Biochemist: The target is an acetyltransferase (GNAT) family protein from Pseudomonadaceae: MTVVYRQAGLADLEVLTGFNAGLQRDQGSPQPLAEAALRQRLADWLSKGDYQAILAERDGRPVGYALYRLEDERIFLRHLYVVPGARRQGLGRAFYRHLQDEVWPAGWPVQLNVLAANSRGQAFWAAMGFETYCLTLRQAR

The starting minibinder is: MSLERFKALLDEAAAAQDGTVRLLFLHARDYVERRGKENYSPEEVAAVLRKFFSPRQRRRYRRPLERILGA

Co-folded model of the target and the binder:
């Protein structure tokens, strides 16, 4: 069972949009974007070079993606998503390890956001050794 | 070495790699371009490479990195 990782670009926009919609559902987003808006945001991010996208593929099929950017000696990981069928095989952990070992500058801190409602995501990242850095609070008006 | 030569060597090293590994070299290239420093001493080149490559990565990619350091 071989997973291959490659850069993704605008040619992959349909696949990435589908995965982003899946991620949005899994996170329990309180304000989900319509698929067209997700597509447009991804297209903008990729065309402007603001983010790098990596696809994970198994048997020639995309099974997950990562979206990140490098900041001043810090890595911001915006998205990491793996299709449900591949999660129990440890692909999420393997994907993150690939990014750490093969893609990202060594020793740079990695930062990400997890929604308060996303208990599964919180547990995953805690198991990966992440700790709370800050909390975002909002007041509905 | 000049900024232009350093960027060219990093581009060459990236082109020699398959898959996502080339991104590590391209991230270093983007860093030196944004920094805008016009000339790098051998020690400064080594410092940039240490910033982007762990000891394990420097062993794994020894040939392309030595090519950069020896230029």
């Amino acid at each position: 069972m071989t997973v291959v990782y490659r850069q993704a670009g605008l040619a992959d926009l349909e696949v990435l949009t589908g995965f982003n919609a899946g991620l949005q559902r899994d996170q329990g987003s309180p304000q989900p974007l319509a698929e067209a808006a997700l597509r447009q945001r991804l297209a903008d991010w990729l065309s402007k070079g603001d983010y790098q996208a990596i696809l994970a593929e198994r048997d020639g099929r995309p099974v997950g993606y990562a979206l990140y950017r490098l900041e001043d000696e810090r890595i911001f990981l915006r998205h990491l998503y793996v299709v449900p069928g591949a999660r129990r095989q440890g692909l999420g952990r393997a994907f993150y390890r690939h990014l750490q070992d093969e893609v990202w500058p060594a020793g740079w801190p990695v930062q990400l956001n997890v929604l308060a409602a996303n208990s599964r995501g919180q547990a995953f990242w805690a198991a990966m050794g992440f700790e709370t850095y800050c909390l975002t609070l909002r007041q509905a008006r | 070495m000049s900024l232009e030569r350093f960027k060219a060597l990093l581009d060459e090293a990236a082109a020699a790699q398959d898959g996502t590994v080339r991104l590590l070299f391209l991230h270093a290239r983007d860093y030196v371009e944004r920094r805008g420093k016009e000339n790098y001493s051998p020690e400064e080149v080594a410092a940039v490479l240490r910033k982007f490559f762990s000891p394990r990565q420097r062993r794994r990619y020894r040939r392309p990195l030595e090519r950069i350091l020896g230029a």

Structural biologist: All the structures and outcomes here are computed predictions, plausible but untested by experiment.

Biochemist: What does the first step, R22L+F52I+Y61W, do?

Structural biologist: The binder's Arg22 grazes target Gln7, its Phe52 rests on target Pro105 and Trp108 with a backbone hydrogen bond to Ala106, and its Tyr61 hydrogen-bonds to target Glu102. The variant scores about level with the start, which remains our reference, the design to beat. Ile52 keeps Pro105 and Ala106 but loses Trp108, as does binder Lys51, while Trp61 simply leans on Glu102. Gains elsewhere, including a hydrogen bond from binder Tyr31 to target Glu73, may compensate.

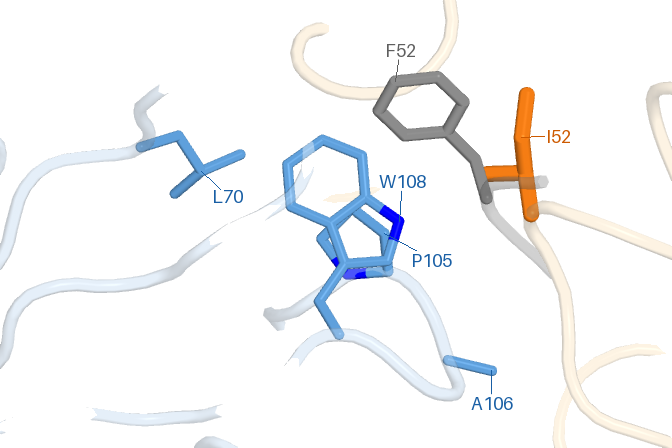
F52I beside target Pro105, Ala106 and Trp108, with the old side chain gray, the new one orange and target residues blue. In every panel, a dashed line is a polar contact in that particular model; only those that persist from model to model count as bonds in the text.

Biochemist: And T20M+L23V+L24R, in helix 2?

Structural biologist: All three original residues touch target Val103. Thr20 also nestles against the target's Tyr5, Arg6 and Ile54 and hydrogen-bonds to His98, while Leu23 reaches target Gln7. This scores far below the reference, with no reliable placement on the target. Methionine may crowd threonine's site, or arginine may bring charge onto a nonpolar patch.

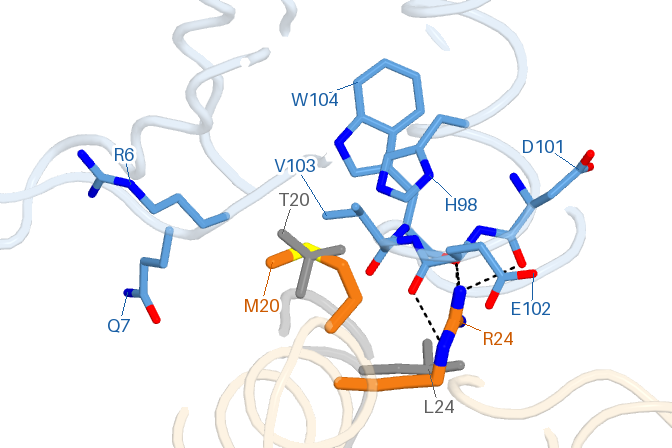
T20M and L24R with target Arg6, His98 and Val103.

Biochemist: What about F53W+R56H+Y61Q?

Structural biologist: In the binder, loop residue Phe53 brushes target Ala106, Arg56 in helix 4 has no lasting partner, and Tyr61 bonds to target Glu102. The design scores above the reference and takes its place. Trp53 still only brushes Ala106, and neither His56 nor Gln61 holds the target. However, binder Leu24 now meets target Pro105, and binder Tyr31 lies against target Glu73 and hydrogen-bonds to it. The benefit may be indirect, and no single swap can claim it.

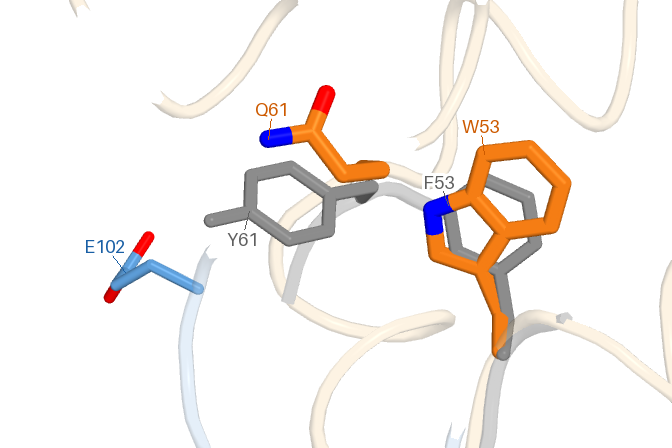
F53W and Y61Q, shown with target Glu102.

Biochemist: With those carried forward, how does R34S+F52T+R60K fare?

Structural biologist: Binder Arg34 has no stable contact, Phe52 in helix 3 covers target Pro105 and Trp108, and Arg60 forms a salt bridge with target Glu102. The result is far below the reference, and its docking is uncertain. Small, polar threonine probably cannot replace a phenyl ring against those target rings.

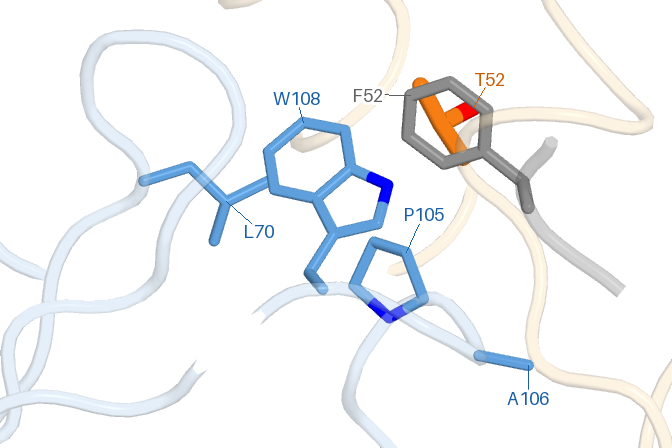
F52T near target Leu70, Pro105 and Trp108.

Biochemist: What happens with T20V+W53F+Q57V?

Structural biologist: The binder's Thr20 hydrogen-bonds to target His98, its Trp53 skims target Ala106, and its Gln57, in helix 4, bonds to the backbone of target Asp101. This step scores far below the reference. No dependable complex emerges. Valine resembles threonine in shape, but its side chain cannot hydrogen-bond, so lost polar contacts at 20 or 57 are plausible causes.

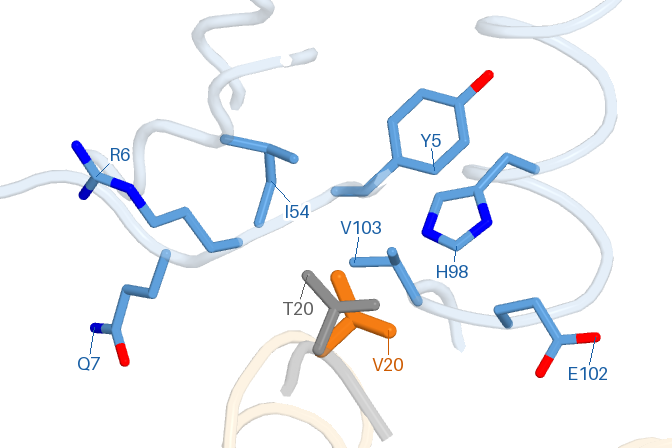
T20V among target Tyr5, Arg6, Ile54 and His98.

Biochemist: And R34L+F52Y+R60K?

Structural biologist: Again, binder Arg34 is free, Phe52 meets target Pro105, Ala106 and Trp108, and Arg60 pairs with target Glu102. It scores far below the reference. Leu34 stays free, Lys60 preserves the salt bridge, and Tyr52 keeps the ring packing but loses the backbone bond to Ala106. Binder Tyr31 also releases target Glu73. The added hydroxyl may shift how the binder sits, though that swap isn't isolated.

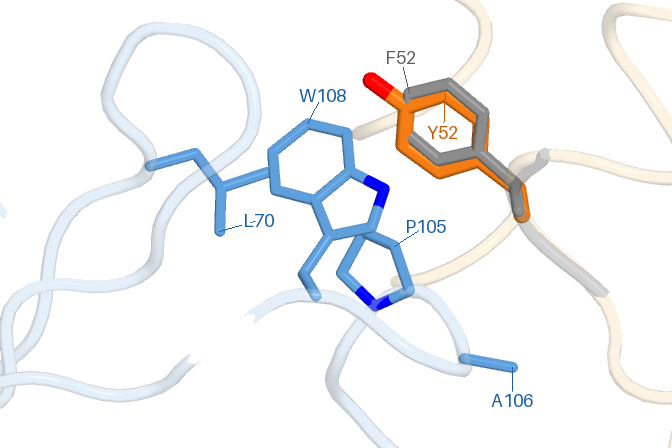
F52Y alongside target Pro105, Ala106 and Trp108.

Biochemist: Where does R22N+L23A+K51R land?

Structural biologist: Binder Arg22 grazes target Gln7, and Leu23 contacts target Gln7 and Val103. Binder Lys51, in helix 3, lies along target Glu73 and Trp108, with a salt bridge to the former and a backbone hydrogen bond to the latter. The variant lands far below the reference. Asn22 gains a hydrogen bond to Gln7 and Arg51 retains the polar links, but Ala23 loses Gln7 and Arg51 loses the Trp108 packing. The binder's Tyr31 and Phe52 also lose their hydrogen bonds. New polar contacts apparently cannot offset a looser fit.

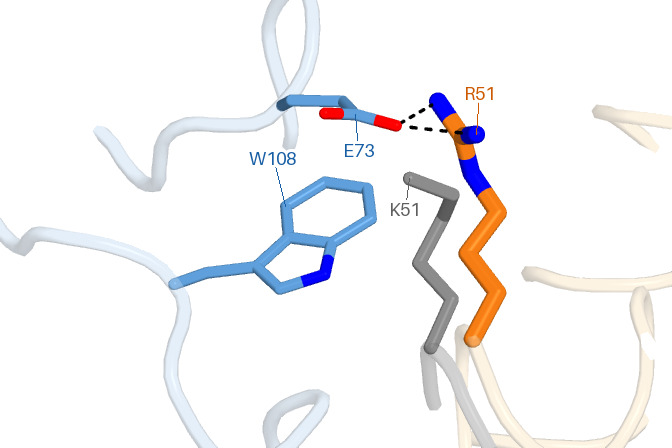
K51R with target Glu73 and Trp108.

Biochemist: What comes of F52Y+W53G+Q57W?

Structural biologist: On the binder, Phe52 sits against target Pro105 and Trp108, Trp53 skims target Ala106, and Gln57 bonds to target Asp101. Together the swaps score far below the reference, leaving the binding mode unresolved. Tyrosine at 52 again accompanies a drop, although glycine could also slacken the loop and tryptophan could crowd position 57.

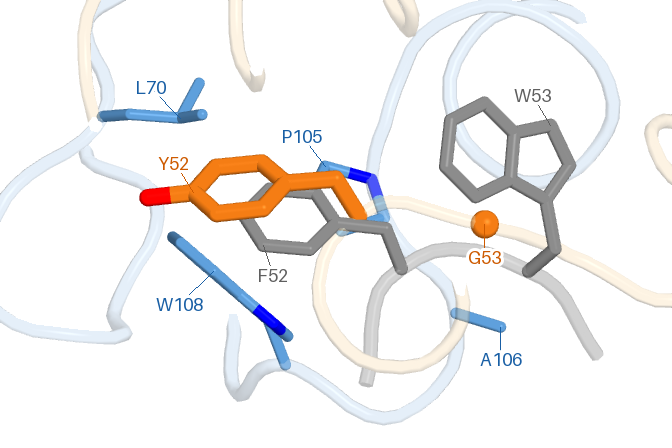
F52Y and W53G near target Pro105, Ala106 and Trp108.

Biochemist: How about H27K+Y31N+F52W?

Structural biologist: Binder His27, in helix 2, touches target Tyr68 and Leu70 and hydrogen-bonds to that tyrosine. Tyr31 engages target Glu73, and Phe52 covers target Pro105 and Trp108. This falls far below the reference, without a trustworthy arrangement. Removing two rings and enlarging another probably spoils the match in shape.

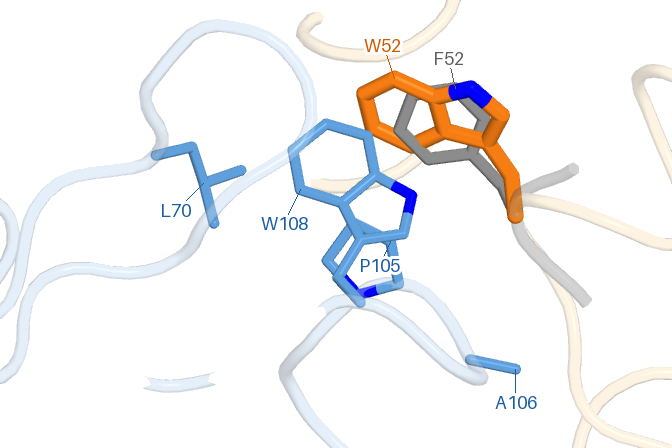
F52W beside target Leu70, Pro105 and Trp108.

Biochemist: And the step L24E+Y31I+R60G?

Structural biologist: The binder's Leu24 lies against target Trp104 and Pro105, while its Tyr31 and Arg60 hold target Glu73 and Glu102, respectively. It scores far below the reference and cannot be placed reliably. I suspect that removing the partners of those glutamates while adding a negative charge suits this acidic surface poorly.

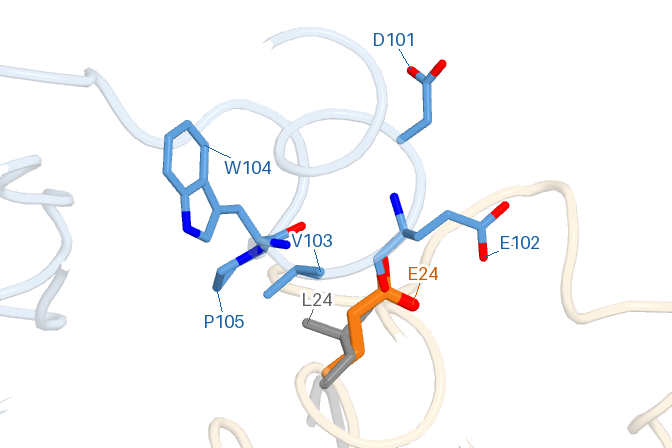
L24E near target Glu102, Trp104 and Pro105, with the variant overlaid on the earlier design's pose.

Biochemist: What does K51R+Q57R+Q61F give?

Structural biologist: Binder Lys51 engages target Glu73 and Trp108, Gln57 bonds to the backbone of target Asp101, and Gln61 has no regular partner. The design scores roughly even with the reference, so these swaps aren't kept. Arg51 preserves the polar links but sheds packing, Arg57 bonds to the backbones of target Asp101 and Trp104, and Phe61 stays free. Gains and losses may cancel. Arginine at 51 is tolerable here, suggesting that it doesn't alone explain the drop with R22N+L23A+K51R.

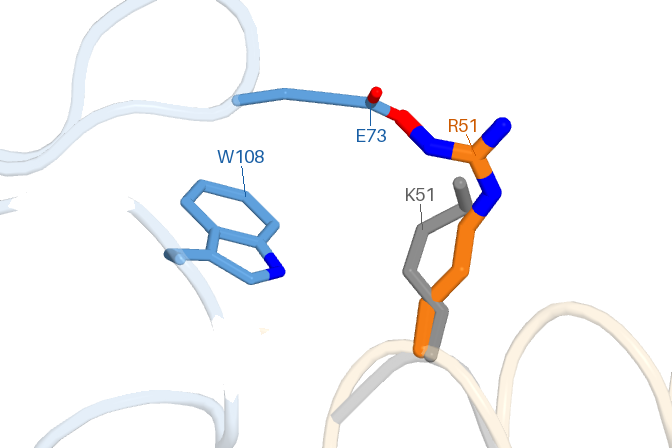
K51R next to target Glu73 and Trp108.

Biochemist: What about L24S+K51M+S54A?

Structural biologist: Binder Leu24 touches target Trp104 and Pro105, Lys51 makes its salt bridge to target Glu73 and lies on Trp108, and loop residue Ser54 grazes target Ala106. This scores above the reference and becomes the new one. Met51 gives up the salt bridge, keeps the Trp108 packing and bonds backbone to backbone with Ala106. Ser24 meets target Val103, while Ala54 remains peripheral. Binder Leu23 also gains target Ile54, and Tyr31 gains target Trp108. A snugger nonpolar fit may outweigh the lost charge pair, but the swaps share the credit.

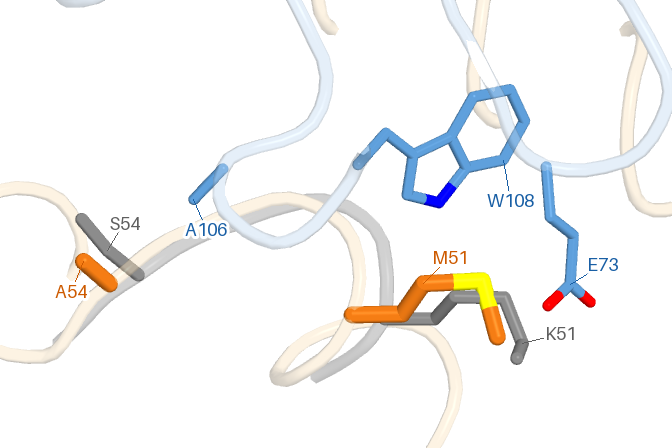
K51M and S54A with target Glu73, Ala106 and Trp108.

Biochemist: Building on that design, how does T20N+L23E+Y31R do?

Structural biologist: Binder Thr20 occupies its site by target His98, Leu23 contacts target Gln7, Ile54 and Val103, and Tyr31 spans target Glu73 and Trp108. The variant comes in far below the reference, with no clear docking position. Putting charged side chains against partly nonpolar surfaces is a likely cost.

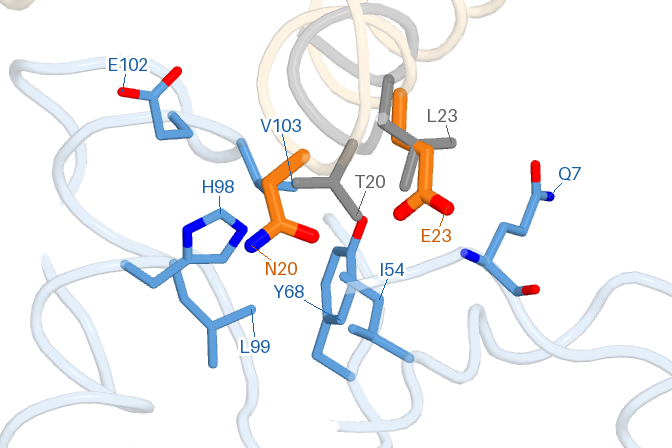
T20N and L23E near target Ile54, His98 and Val103, with the variant overlaid on the earlier design's pose.

Biochemist: And Y31W+M51I+F52M?

Structural biologist: The binder's Tyr31, Met51 and Phe52 all gather around target Trp108, the latter two also bonding to the backbone of target Ala106. These swaps score far below the reference. The geometry is too uncertain to read, but the replacements are all hydrophobic, so shape seems to matter as well as greasiness.

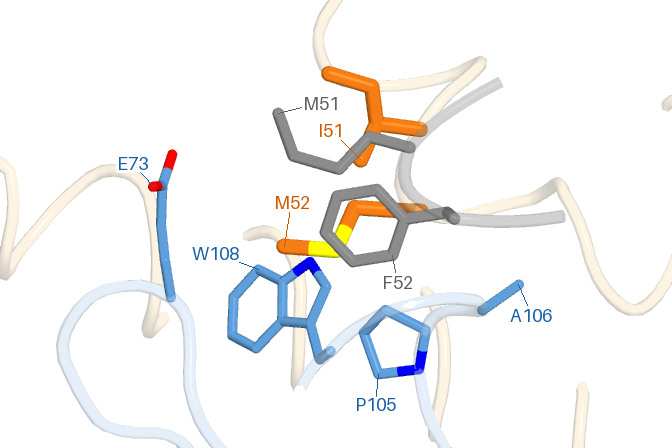
F52M and M51I beside target Pro105, Ala106 and Trp108.

Biochemist: What follows from T20V+M51K+Q57L?

Structural biologist: Binder Thr20 bonds to target His98, Met51 meets target Ala106 and Trp108, and Gln57 bonds to target Asp101. The step scores far below the reference and yields no convincing complex. Lysine at 51 serves in earlier references, so suspicion falls on positions 20 and 57, again stripped of side-chain hydrogen bonding together.

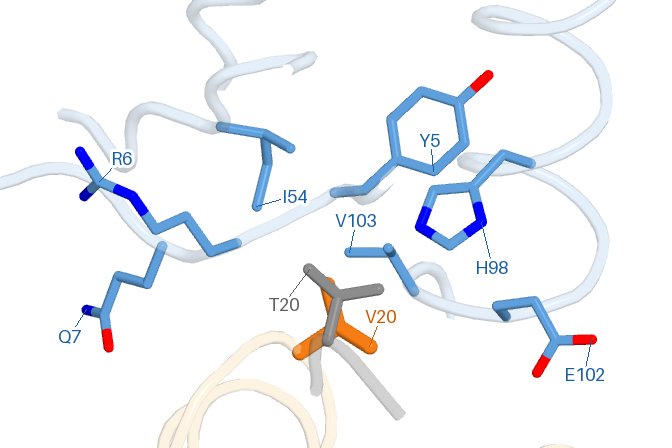
T20V with target Tyr5, Ile54 and His98.

Biochemist: How does G19T+L23V+S24Q compare?

Structural biologist: Binder Gly19, in a loop, has no persistent contact, Leu23 reaches target Gln7, Ile54 and Val103, and Ser24 also touches Val103. This one scores far below the reference, and its orientation is unsettled. Valine may be too short at 23, consistent with its earlier appearance, or the loop may need glycine's flexibility.

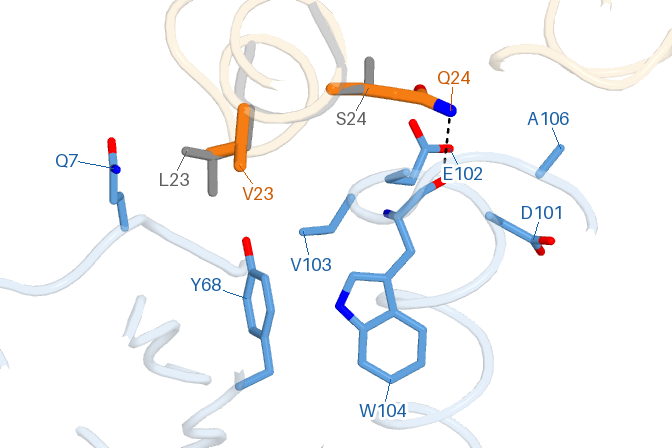
L23V and S24Q near target Gln7, Val103 and Trp104.

Biochemist: And L23M+H27F+R60Y?

Structural biologist: Binder Leu23 has those same partners, His27 bonds to target Tyr68 and touches Leu70 and Val103, and Arg60 holds target Glu102 and the Asp101 backbone. The combination scores far below the reference. With no reliable structure, I can only infer that losing histidine's hydrogen bond or arginine's charge hurts.

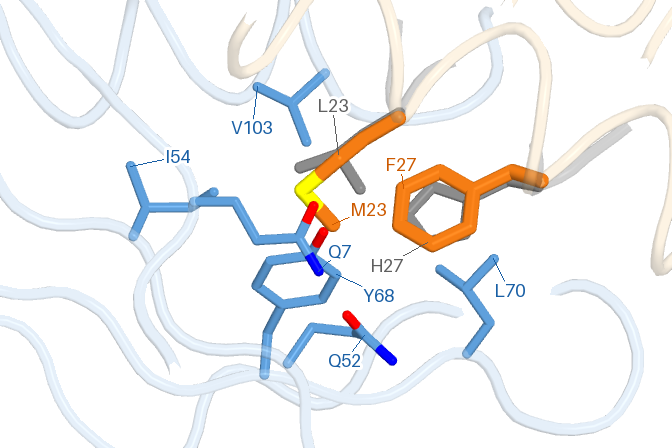
H27F and L23M among target Ile54, Tyr68, Leu70 and Val103.

Biochemist: Which design is best overall?

Structural biologist: The one combining F53W+R56H+Y61Q with L24S+K51M+S54A. It scores far above the start, and its interface is predicted with confidence: MSLERFKALLDEAAAAQDGTVRLSFLHARDYVERRGKENYSPEEVAAVLRMFWAPHQRRRQRRPLERILGA

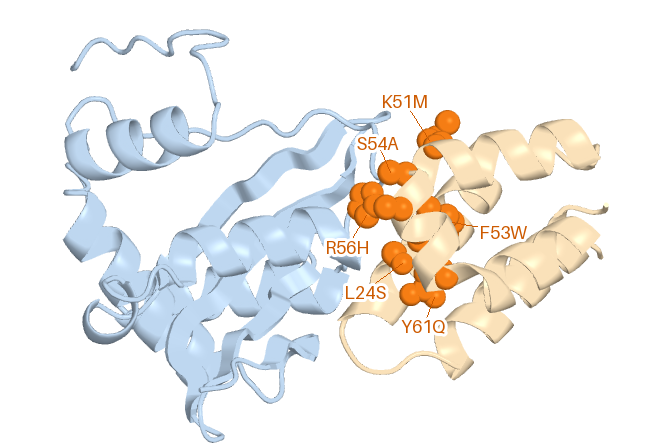
The whole final complex, with the target pale blue, the binder pale orange and side chains that differ from the start as orange spheres.

Biochemist: So what does this target want from a binder?

Structural biologist: Along binder helix 2, the predictions favor a small hydrogen-bonding threonine at 20 for target His98, leucine at 23 for target Ile54 and Val103, and compact serine at 24. They also favor rings that can hydrogen-bond: histidine at 27 for target Tyr68, and tyrosine at 31 for target Glu73 and Trp108.

In helix 3, they favor methionine at 51 and phenylalanine at 52, with side chains against target Trp108 and backbones bonded to Ala106. In helix 4, they favor a hydrogen-bond donor at 57 for the backbone of target Asp101, and a positive charge at 60 for target Glu102. Position 61 needs no direct contact.

Because the swaps come in groups, each preference is an inference. Still, the predictions argue against charging binder positions 23 and 24, shortening Leu23, making 20 and 57 nonpolar, or replacing Phe52, where only isoleucine appears in a design that holds level.